Interviewer: The target is arsenate reductase from Mortierellaceae: MKPPMITIYHNPRSAVSREALRLLKQASTHQVFRVDLVQNITESPTAAQVTAICGYLGKGVPERGARMLLVPEARMAHTVAQAIEAIQADPTFLKKPLLVNWVQSRAVIADPPYIVKDFVKGVGLKAGNQ

The starting antibody Fv is: VH: EVKLEESGGGLVQPGGSLKLSCAASGFTFPPITMSWVRQTPDKRLELVAATKVIFDTTYYPDSVKGRFTISRDRAKNTLYLQMSSLKSEDTAMYYCTRDVRRGYEFTTYWGQGTLVTVSA VL: DIVMTQSQKFMSTSVGDRVTVTCKASQNVDESLAWYQQKPGQSPKGLIYSATKRESGVPDRFIGSGSGTDFTLTISNVQSGDLAEYFCQQFYTDNPTFGAGTKLELK

Predicted starting complex, target first:
């Protein structure tokens, strides 16, 4: 059984995103989980991943998640399909810092950065078959 | 140097038609959204047509819906506004706009405008 | 439609001053708010997008702030070239609407 992984979609130009990454890495030194860092400006989640994240962010209302997932200047997108098209056309439309726990089906925009501390609570405290 | 240049404005009688053009040059990235925004004599700004290029969708406010049509010619890099059933209330300076994103930078470009006067 | 209210049509200032232009939305627009500058005889020019972000080439003395319904554009160290009309615009809905404008004039 693999350790849980938290993906962070990171904007290196953003102080908020840098602090979120610092807090996430700090937590990973004390808890058993891996950090998947996505910081290349041309990298984006796949269509399937965007669909999942919209569900996570919107807490069962995917269209709300779609609007939360996008930077304000891209919020002309109202549906999951439109959010996918926007991010595929320009990966910088993805609002960052975005944290995703794929195993727990949770996602958050970590702004302000202290949200990271709440997001990682209990992550990686159980390893193996237990 | 990037440039948006509107043309096709003029004097027209009520009920008439005009077709506005907006030629784009110097842009190295595709637009996200292009629109027509008018400024009436009292200086108020109003969107009259938009195309969300990413989604290939259009929007018109109720004041012009059914009378105005936005279109583009990708080969000529030109945006159009076909106006019909013109009313005196349509008298305004008509601007084209182009939203462009490069990396994390966002810019809205405006042309110089073309004047449309609707009077008998 | 979302009504954008700029309560002051005119504001008087002097070069070197600090001024604050306000904009209020009739309902929540999150951060989907832009500011435009229009000098006499010119087309509008983008200044601020997404409430707080300056367009490229806009001086640091232009500061956008706010979210939800209450927004401000603050201009510090006013220059003679800043004497213009300033419009806010929400783009939260498919029908983006503008405020009526605030004209910044020299005392």
């Amino acid at each position: 059984m693999k350790p849980p992984m938290i993906t962070i979609y990171h904007n290196p130009r953003s102080a908020v995103s840098r602090e979120a990454l610092r807090l996430l890495k700090q937590a990973s030194t004390h808890q058993v989980f891996r950090v998947d860092l996505v910081q290349n400006i041309t990298e984006s989640p796949t269509a399937a991943q965007v669909t999942a994240i919209c569900g996570y962010l919107g807490k069962g209302v995917p269209e709300r998640g779609a609007r939360m997932l996008l930077v304000p200047e891209a919020r002309m997108a109202h549906t999951v399909a439109q959010a996918i098209e926007a991010i595929q056309a320009d990966p910088t439309f993805l609002k960052k810092p975005l944290l995703v726990n794929w195993v727990q089906s949770r996602a958050v925009i970590a702004d302000p950065p202290y949200i990271v501390k709440d997001f990682v609570k209990g992550v990686g405290l159980k390893a193996g078959n237990q | 140097e990037v440039k948006l240049e509107e043309s096709g404005g003029g004097l027209v009688q009520p009920g008439g038609s005009l077709k506005l053009s907006c030629a784009a040059s110097g842009f190295t990235f595709p637009p996200i959204t292009m629109s027509w925004v008018r400024q009436t004599p009292d200086k108020r700004l109003e969107l009259v047509a938009a195309t969300k290029v990413i989604f290939d969708t259009t929007y018109y406010p109720d004041s012009v819906k059914g009378r105005f049509t936005i279109s583009r010619d990708r080969a000529k890099n030109t945006l159009y506004l076909q106006m019909s059933s013109l009313k005196s209330e349509d008298t305004a300076m008509y601007y084209c706009t182009r939203d462009v994103r490069r990396g994390y930078e966002f810019t809205t470009y405006w042309g110089q405008g073309t004047l449309v006067t609707v009077s008998a | 439609d979302i009504v954008m209210t700029q309560s002051q049509k005119f504001m008087s200032t002097s070069v070197g001053d600090r001024v604050t232009v306000t904009c209020k939305a009739s309902q929540n627009v999150d951060e989907s708010l832009a500011w435009y500058q229009q000098k006499p005889g010119q087309s509008p020019k983008g200044l601020i997008y997404s409430a707080t972000k300056r367009e490229s080439g806009v001086p640091d003395r232009f500061i956008g702030s706010g979210s939800g319904t209450d927004f401000t554009l603050t201009i510090s160290n006013v220059q003679s070239g800043d004497l213009a009309e300033y419009f806010c615009q929400q783009f939260y809905t498919d029908n983006p609407t503008f405020g009526a404008g605030t004209k910044l004039e020299l005392k």

Designer: Every structure and binding outcome we discuss is a computed prediction rather than a measurement.

Interviewer: Numbering each chain sequentially, with H: for heavy, L: for light and no prefix for the target, what do H:R101K and L:S50D do?

Designer: H:Arg101 forms a salt bridge with Glu73, hydrogen-bonds to Thr92 and touches Phe93. L:Ser50 touches Pro72 and hydrogen-bonds to Glu73. The mutant is computed to be neutral, so the parent sequence stays. Lysine keeps the salt bridge but loses the hydrogen bonds, and aspartate puts a negative charge beside Glu73. A new L:Glu31 bridge to Lys95 may compensate.

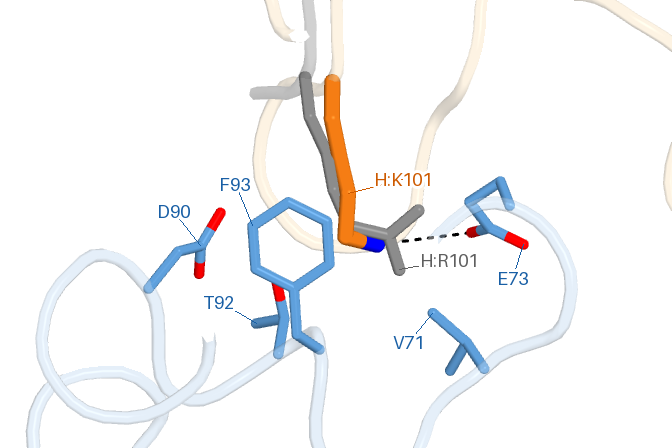
H:R101K is shown near Glu73, Thr92 and Phe93, with the old side chain gray, the new one orange and target residues blue. Only one of the repeated predictions is pictured each time, with dashes for its possible hydrogen bonds; the text goes by what most predictions agree on, which may be fewer bonds.

Interviewer: What about L:E31D with L:F91Y?

Designer: Both original residues touch Pro72, while L:Glu31 also pairs with Arg75 and L:Phe91 meets Glu73. This combination is computed to be unfavorable. Aspartate pairs with Lys95 instead, and tyrosine keeps only Pro72. The shorter acid may not reach Arg75, though either change could be responsible.

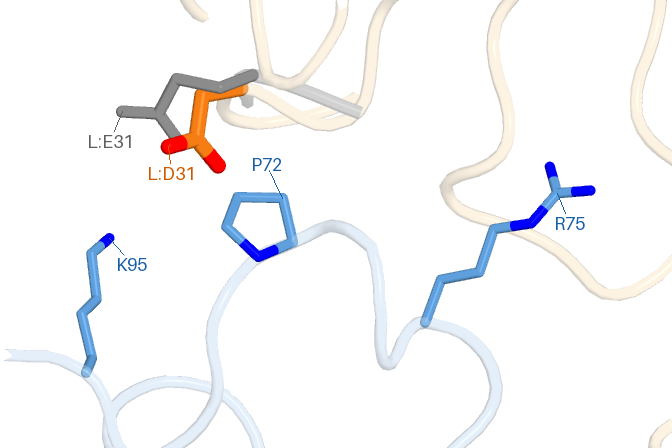
L:E31D is shown with Pro72, Arg75 and Lys95.

Interviewer: And H:Y104R with L:S50G?

Designer: H:Tyr104 lies against Asn11, Ile41 and Thr92 and hydrogen-bonds to Lys96, while L:Ser50 bonds to Glu73. The result is computed to be strongly unfavorable. No reliable binding arrangement emerges, so lost aromatic packing is only a possible explanation.

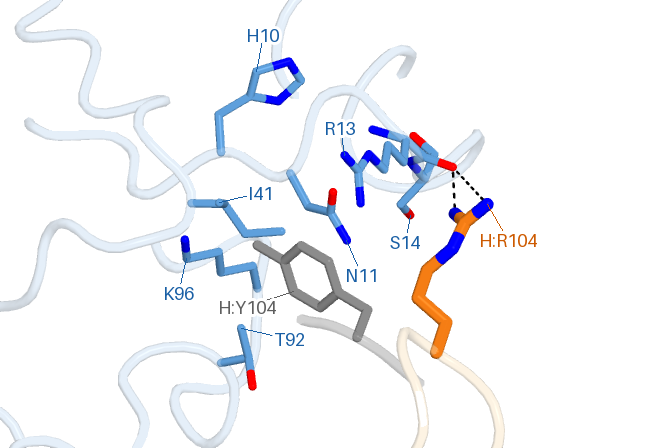
H:Y104R is shown near Asn11, Ile41, Thr92 and Lys96.

Interviewer: How does H:Y104N fare with H:F106Y?

Designer: Along with that same tyrosine, this replaces H:Phe106, which rests against Glu73. It too is computed to be strongly unfavorable, and the complex is too uncertain to read contacts from. Asparagine may be too small to replace the ring.

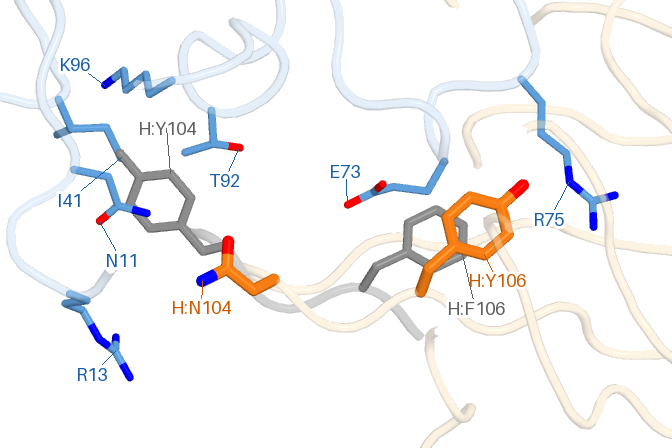
H:Y104N and H:F106Y are shown with Asn11, Ile41, Glu73 and Lys96.

Interviewer: Suppose H:R101K comes with L:E31V?

Designer: The arginine engages Glu73, Thr92 and Phe93, and the glutamate Pro72 and Arg75. Computed to be favorable, this mutant becomes the parent sequence. H:Lys101 bridges to Asp90 and keeps the Thr92 hydrogen bonds. L:Val31 only grazes Pro72, and Arg75 now pairs with H:Asp99 and meets L:Phe91, although some heavy-chain packing on Met76 and Glu85 goes. The rearranged charge pairs may explain the gain, but neither change is tested alone.

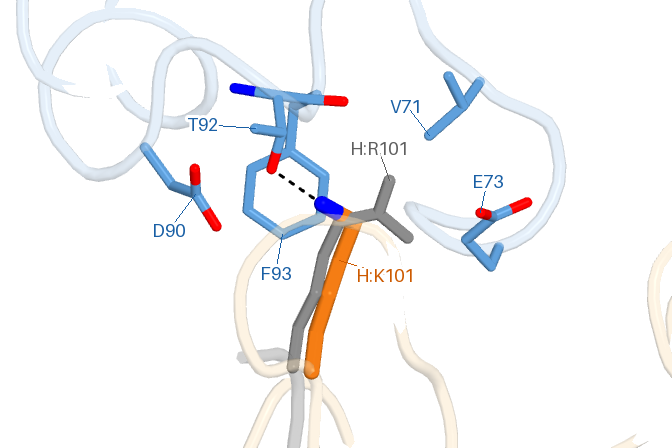
H:R101K is shown with Glu73, Asp90, Thr92 and Phe93.

Interviewer: What happens with H:F55L and L:T93A?

Designer: H:Phe55 sits against Ala77 and Gln82, while L:Thr93 has no lasting contact. The pair is computed to be unfavorable. Leucine keeps both neighbors and adds Glu85, alanine stays clear of the target, and Met76 trades L:Tyr92 for H:Lys52. These contacts don't explain the decline.

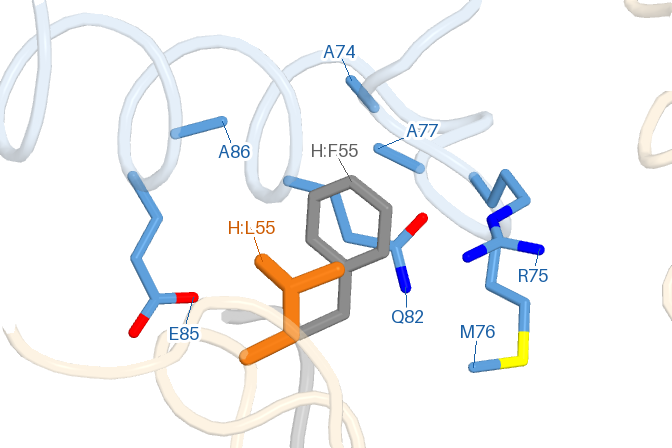
H:F55L is shown beside Ala77, Gln82 and Glu85.

Interviewer: And H:T33E with L:S50I?

Designer: H:Thr33 just brushes Arg75, and L:Ser50 still touches Pro72 and bonds to Glu73. These changes are computed to be unfavorable. Glutamate gains a salt bridge to Arg75, but isoleucine keeps only Pro72. Perhaps a second acid offers little to an arginine already paired with H:Asp99, or a bulky nonpolar group suits Glu73 poorly.

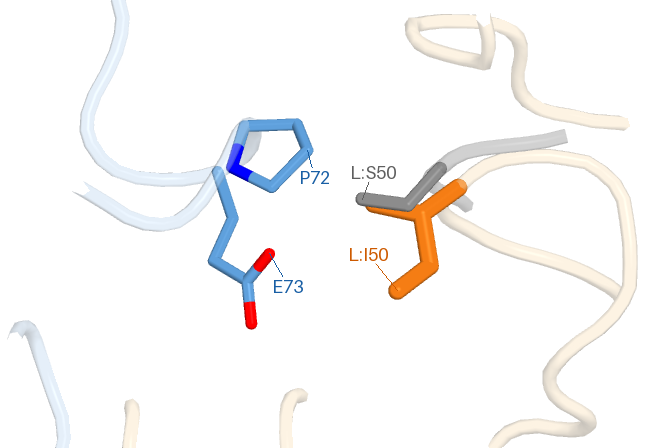
L:S50I is shown with Pro72 and Glu73.

Interviewer: What do H:Y104V and L:S50K give?

Designer: In this parent sequence, H:Tyr104 touches Arg13 as well as its earlier partners, and L:Ser50 lies by Pro72 and Glu73. Replacing both is computed to be strongly unfavorable, leaving no dependable model of the complex. Valine has neither tyrosine's reach nor its hydroxyl, which plausibly matters, though lysine may contribute.

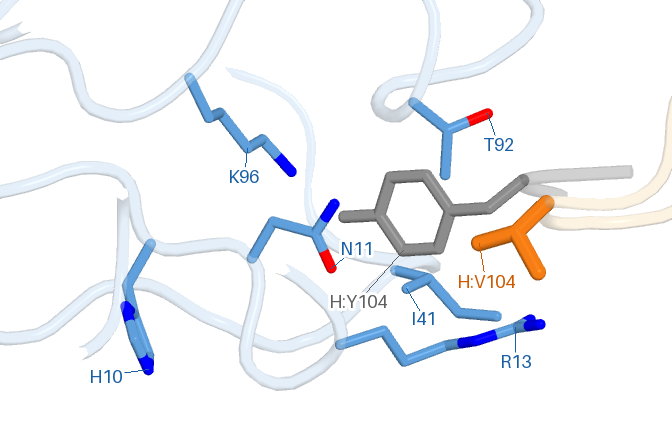
H:Y104V is laid onto the parent sequence's pose near Asn11, Arg13, Ile41 and Lys96.

Interviewer: How about H:T33I and H:K52A?

Designer: The threonine skims Arg75, and the lysine lies against it. This mutant is computed to be favorable and is carried forward. H:Ile33 packs against Arg75, H:Ala52 and L:Asp94 meet Met76, and the L:Tyr92 backbone regains a hydrogen bond to Arg67. Removing a positive charge beside Arg75 while giving its hydrocarbon stem a nonpolar neighbor probably helps.

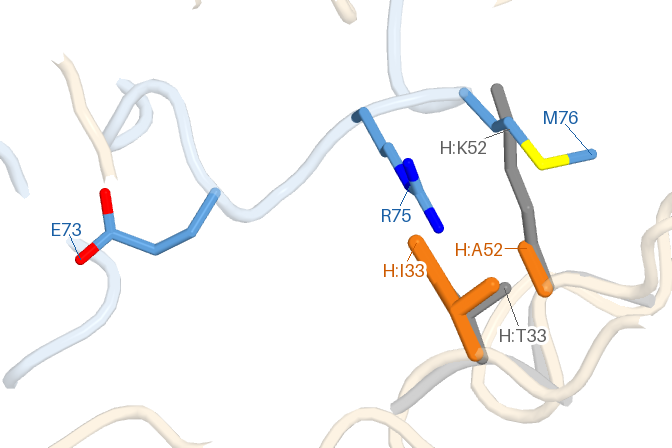
H:K52A and H:T33I are shown with Glu73, Arg75 and Met76.

Interviewer: And H:T58R with L:S50G?

Designer: H:Thr58 hardly reaches Met76, while L:Ser50 retains Pro72 and Glu73. The effect is computed to be neutral, so the parent sequence stands. Arginine remains peripheral, glycine gives up the Glu73 bond, and L:Asp94 leaves Met76. The serine seems dispensable here, which points toward H:Y104R as the main trouble in the earlier L:S50G mutant.

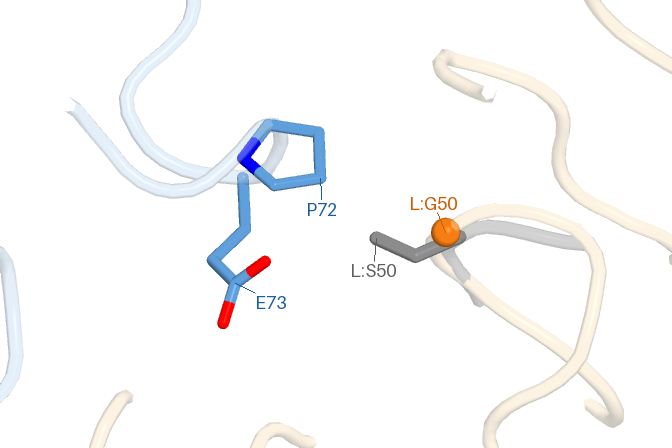
L:S50G is shown beside Pro72 and Glu73.

Interviewer: What about H:T58N, H:F106Y and L:F91Y together?

Designer: H:Thr58 grazes Met76, H:Phe106 touches Glu73, and L:Phe91 meets Pro72 and Arg75. The trio is computed to be favorable and becomes the parent sequence. H:Asn58 has no stable contact, H:Tyr106 stays on Glu73, and L:Tyr91 adds packing and a hydrogen bond to Glu73. A hydroxyl suits that carboxylate and may explain the gain. However, both tyrosines appear in earlier unfavorable mutants, so the accompanying residues seem to matter.

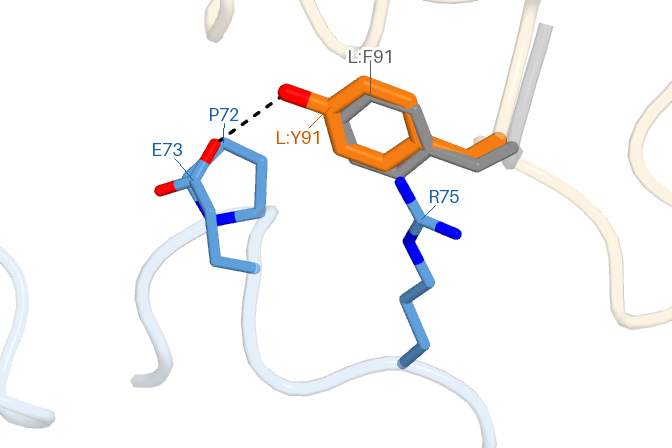
L:F91Y is shown with Pro72, Glu73 and Arg75.

Interviewer: How do H:K101Y and L:S32Y fare?

Designer: H:Lys101 pairs with Asp90, bonds to Thr92 and touches Phe93, while L:Ser32 scarcely meets Pro72. The mutant is computed to be strongly unfavorable. Both rings add packing, H:Tyr101 with Glu73 and L:Tyr32 with Arg67 and Pro72. Yet the Asp90 salt bridge disappears, as do the hydrogen bonds from H:Gly103 to Thr92 and L:Tyr91 to Glu73. The extra bulk may displace more valuable polar contacts.

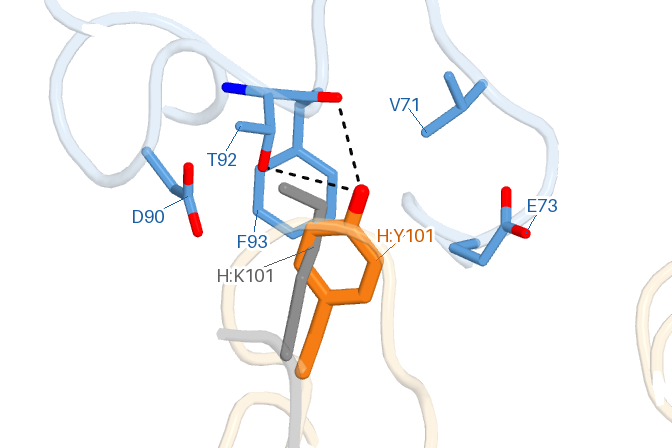
H:K101Y is shown near Glu73, Asp90, Thr92 and Phe93.

Interviewer: And H:G103Q, H:Y104E and L:S32V?

Designer: The glycine backbone bonds to Thr92, the tyrosine spans Asn11, Arg13, Ile41, Thr92 and Lys96, and the serine brushes Pro72. Together the changes are computed to be strongly unfavorable. Glutamine preserves the backbone bond and valine rests on Pro72, but H:Glu104 manages only a hydrogen bond to Asn11. Losing the ring's broad packing is the likeliest cause, consistent with the other replacements there.

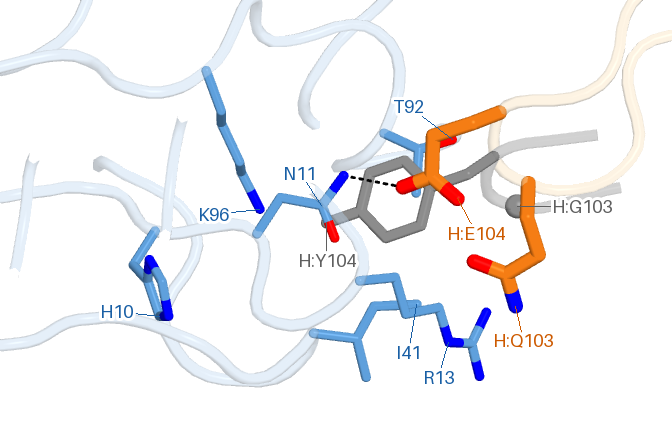
H:Y104E and H:G103Q are shown with Asn11, Arg13, Ile41, Thr92 and Lys96.

Interviewer: What comes of H:I54V, H:Y59P and H:G103Y?

Designer: H:Ile54 touches Glu85 and Phe93, H:Tyr59 touches Met76, and H:Gly103 bonds to Thr92. This set is computed to be unfavorable. H:Tyr103 adds Ile41 and Asp90, but valine loses Phe93 and proline loses Met76. The hydrogen bonds from L:Tyr91 and L:Tyr92 also go, and these losses may outweigh the additions.

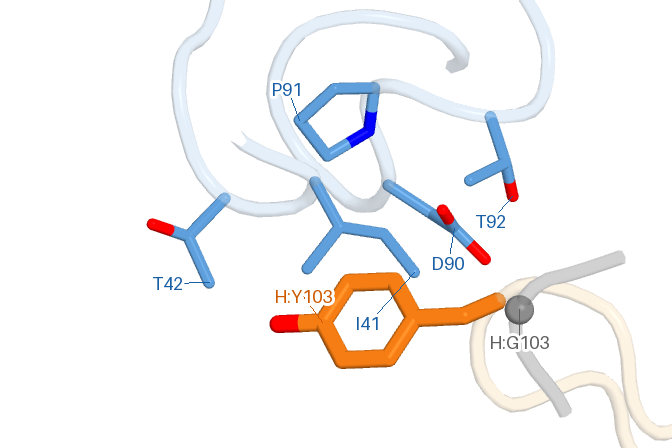
H:G103Y is shown beside Ile41, Asp90 and Thr92.

Interviewer: What about H:F55Y, L:Y92T and L:D94V?

Designer: H:Phe55 lies against Met76, Ala77, Gln82 and Ala86. The L:Tyr92 backbone bonds to Arg67, and L:Asp94 touches Met76 and bonds to His78. The outcome is computed to be unfavorable. H:Tyr55 keeps the same neighbors, but both light-chain replacements lose their hydrogen bonds, and L:Tyr91 loses its bond to Glu73. That suggests the cost lies in the light chain, without isolating it.

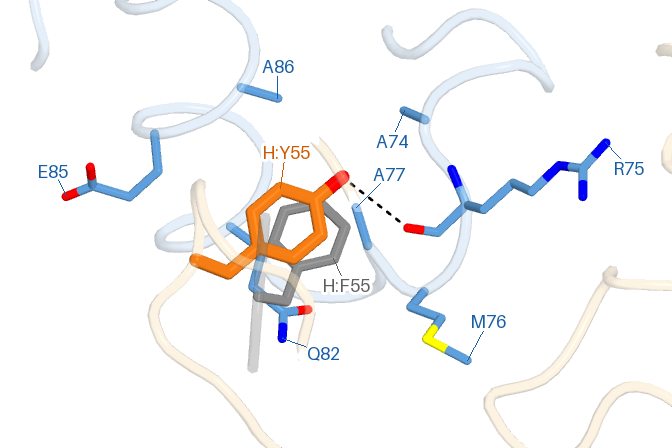
H:F55Y is shown with Met76, Ala77, Gln82 and Ala86.

Interviewer: Which design is best overall?

Designer: The one carrying H:T33I, H:K52A, H:T58N, H:R101K, H:F106Y, L:E31V and L:F91Y is computed to be far more favorable than the start, with a confidently predicted interface. Its sequence is: VH: EVKLEESGGGLVQPGGSLKLSCAASGFTFPPIIMSWVRQTPDKRLELVAATAVIFDTNYYPDSVKGRFTISRDRAKNTLYLQMSSLKSEDTAMYYCTRDVKRGYEYTTYWGQGTLVTVSA VL: DIVMTQSQKFMSTSVGDRVTVTCKASQNVDVSLAWYQQKPGQSPKGLIYSATKRESGVPDRFIGSGSGTDFTLTISNVQSGDLAEYFCQQYYTDNPTFGAGTKLELK

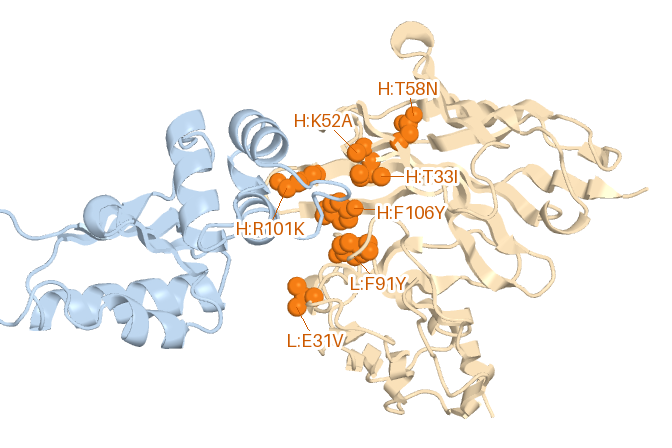
The whole final complex is shown with the target pale blue, the binder pale orange and side chains that differ from the start as orange spheres.

Interviewer: What does this target want from a binder?

Designer: The predictions favor tyrosine at H:104, spanning Asn11, Arg13, Ile41 and Thr92 and bonding to Lys96. They favor matched charges, with H:Lys101 at Asp90, H:Asp99 at Arg75 and H:Glu105 at Arg13. Around Arg75, Met76 and the surface toward Phe93, they prefer nonpolar or aromatic residues: H:Ile33, a small H:Ala52, H:Ile54, H:Phe55 and H:Tyr59. Tyrosines at L:91 and H:106 suit Glu73, while L:Tyr92 and L:Asp94 supply hydrogen bonds to Arg67 and His78.

They argue against replacing H:Tyr104, putting large rings at H:101 and L:32 together, or trading polar bonds for extra packing. Because the changes come in groups, each single-position preference remains an inference.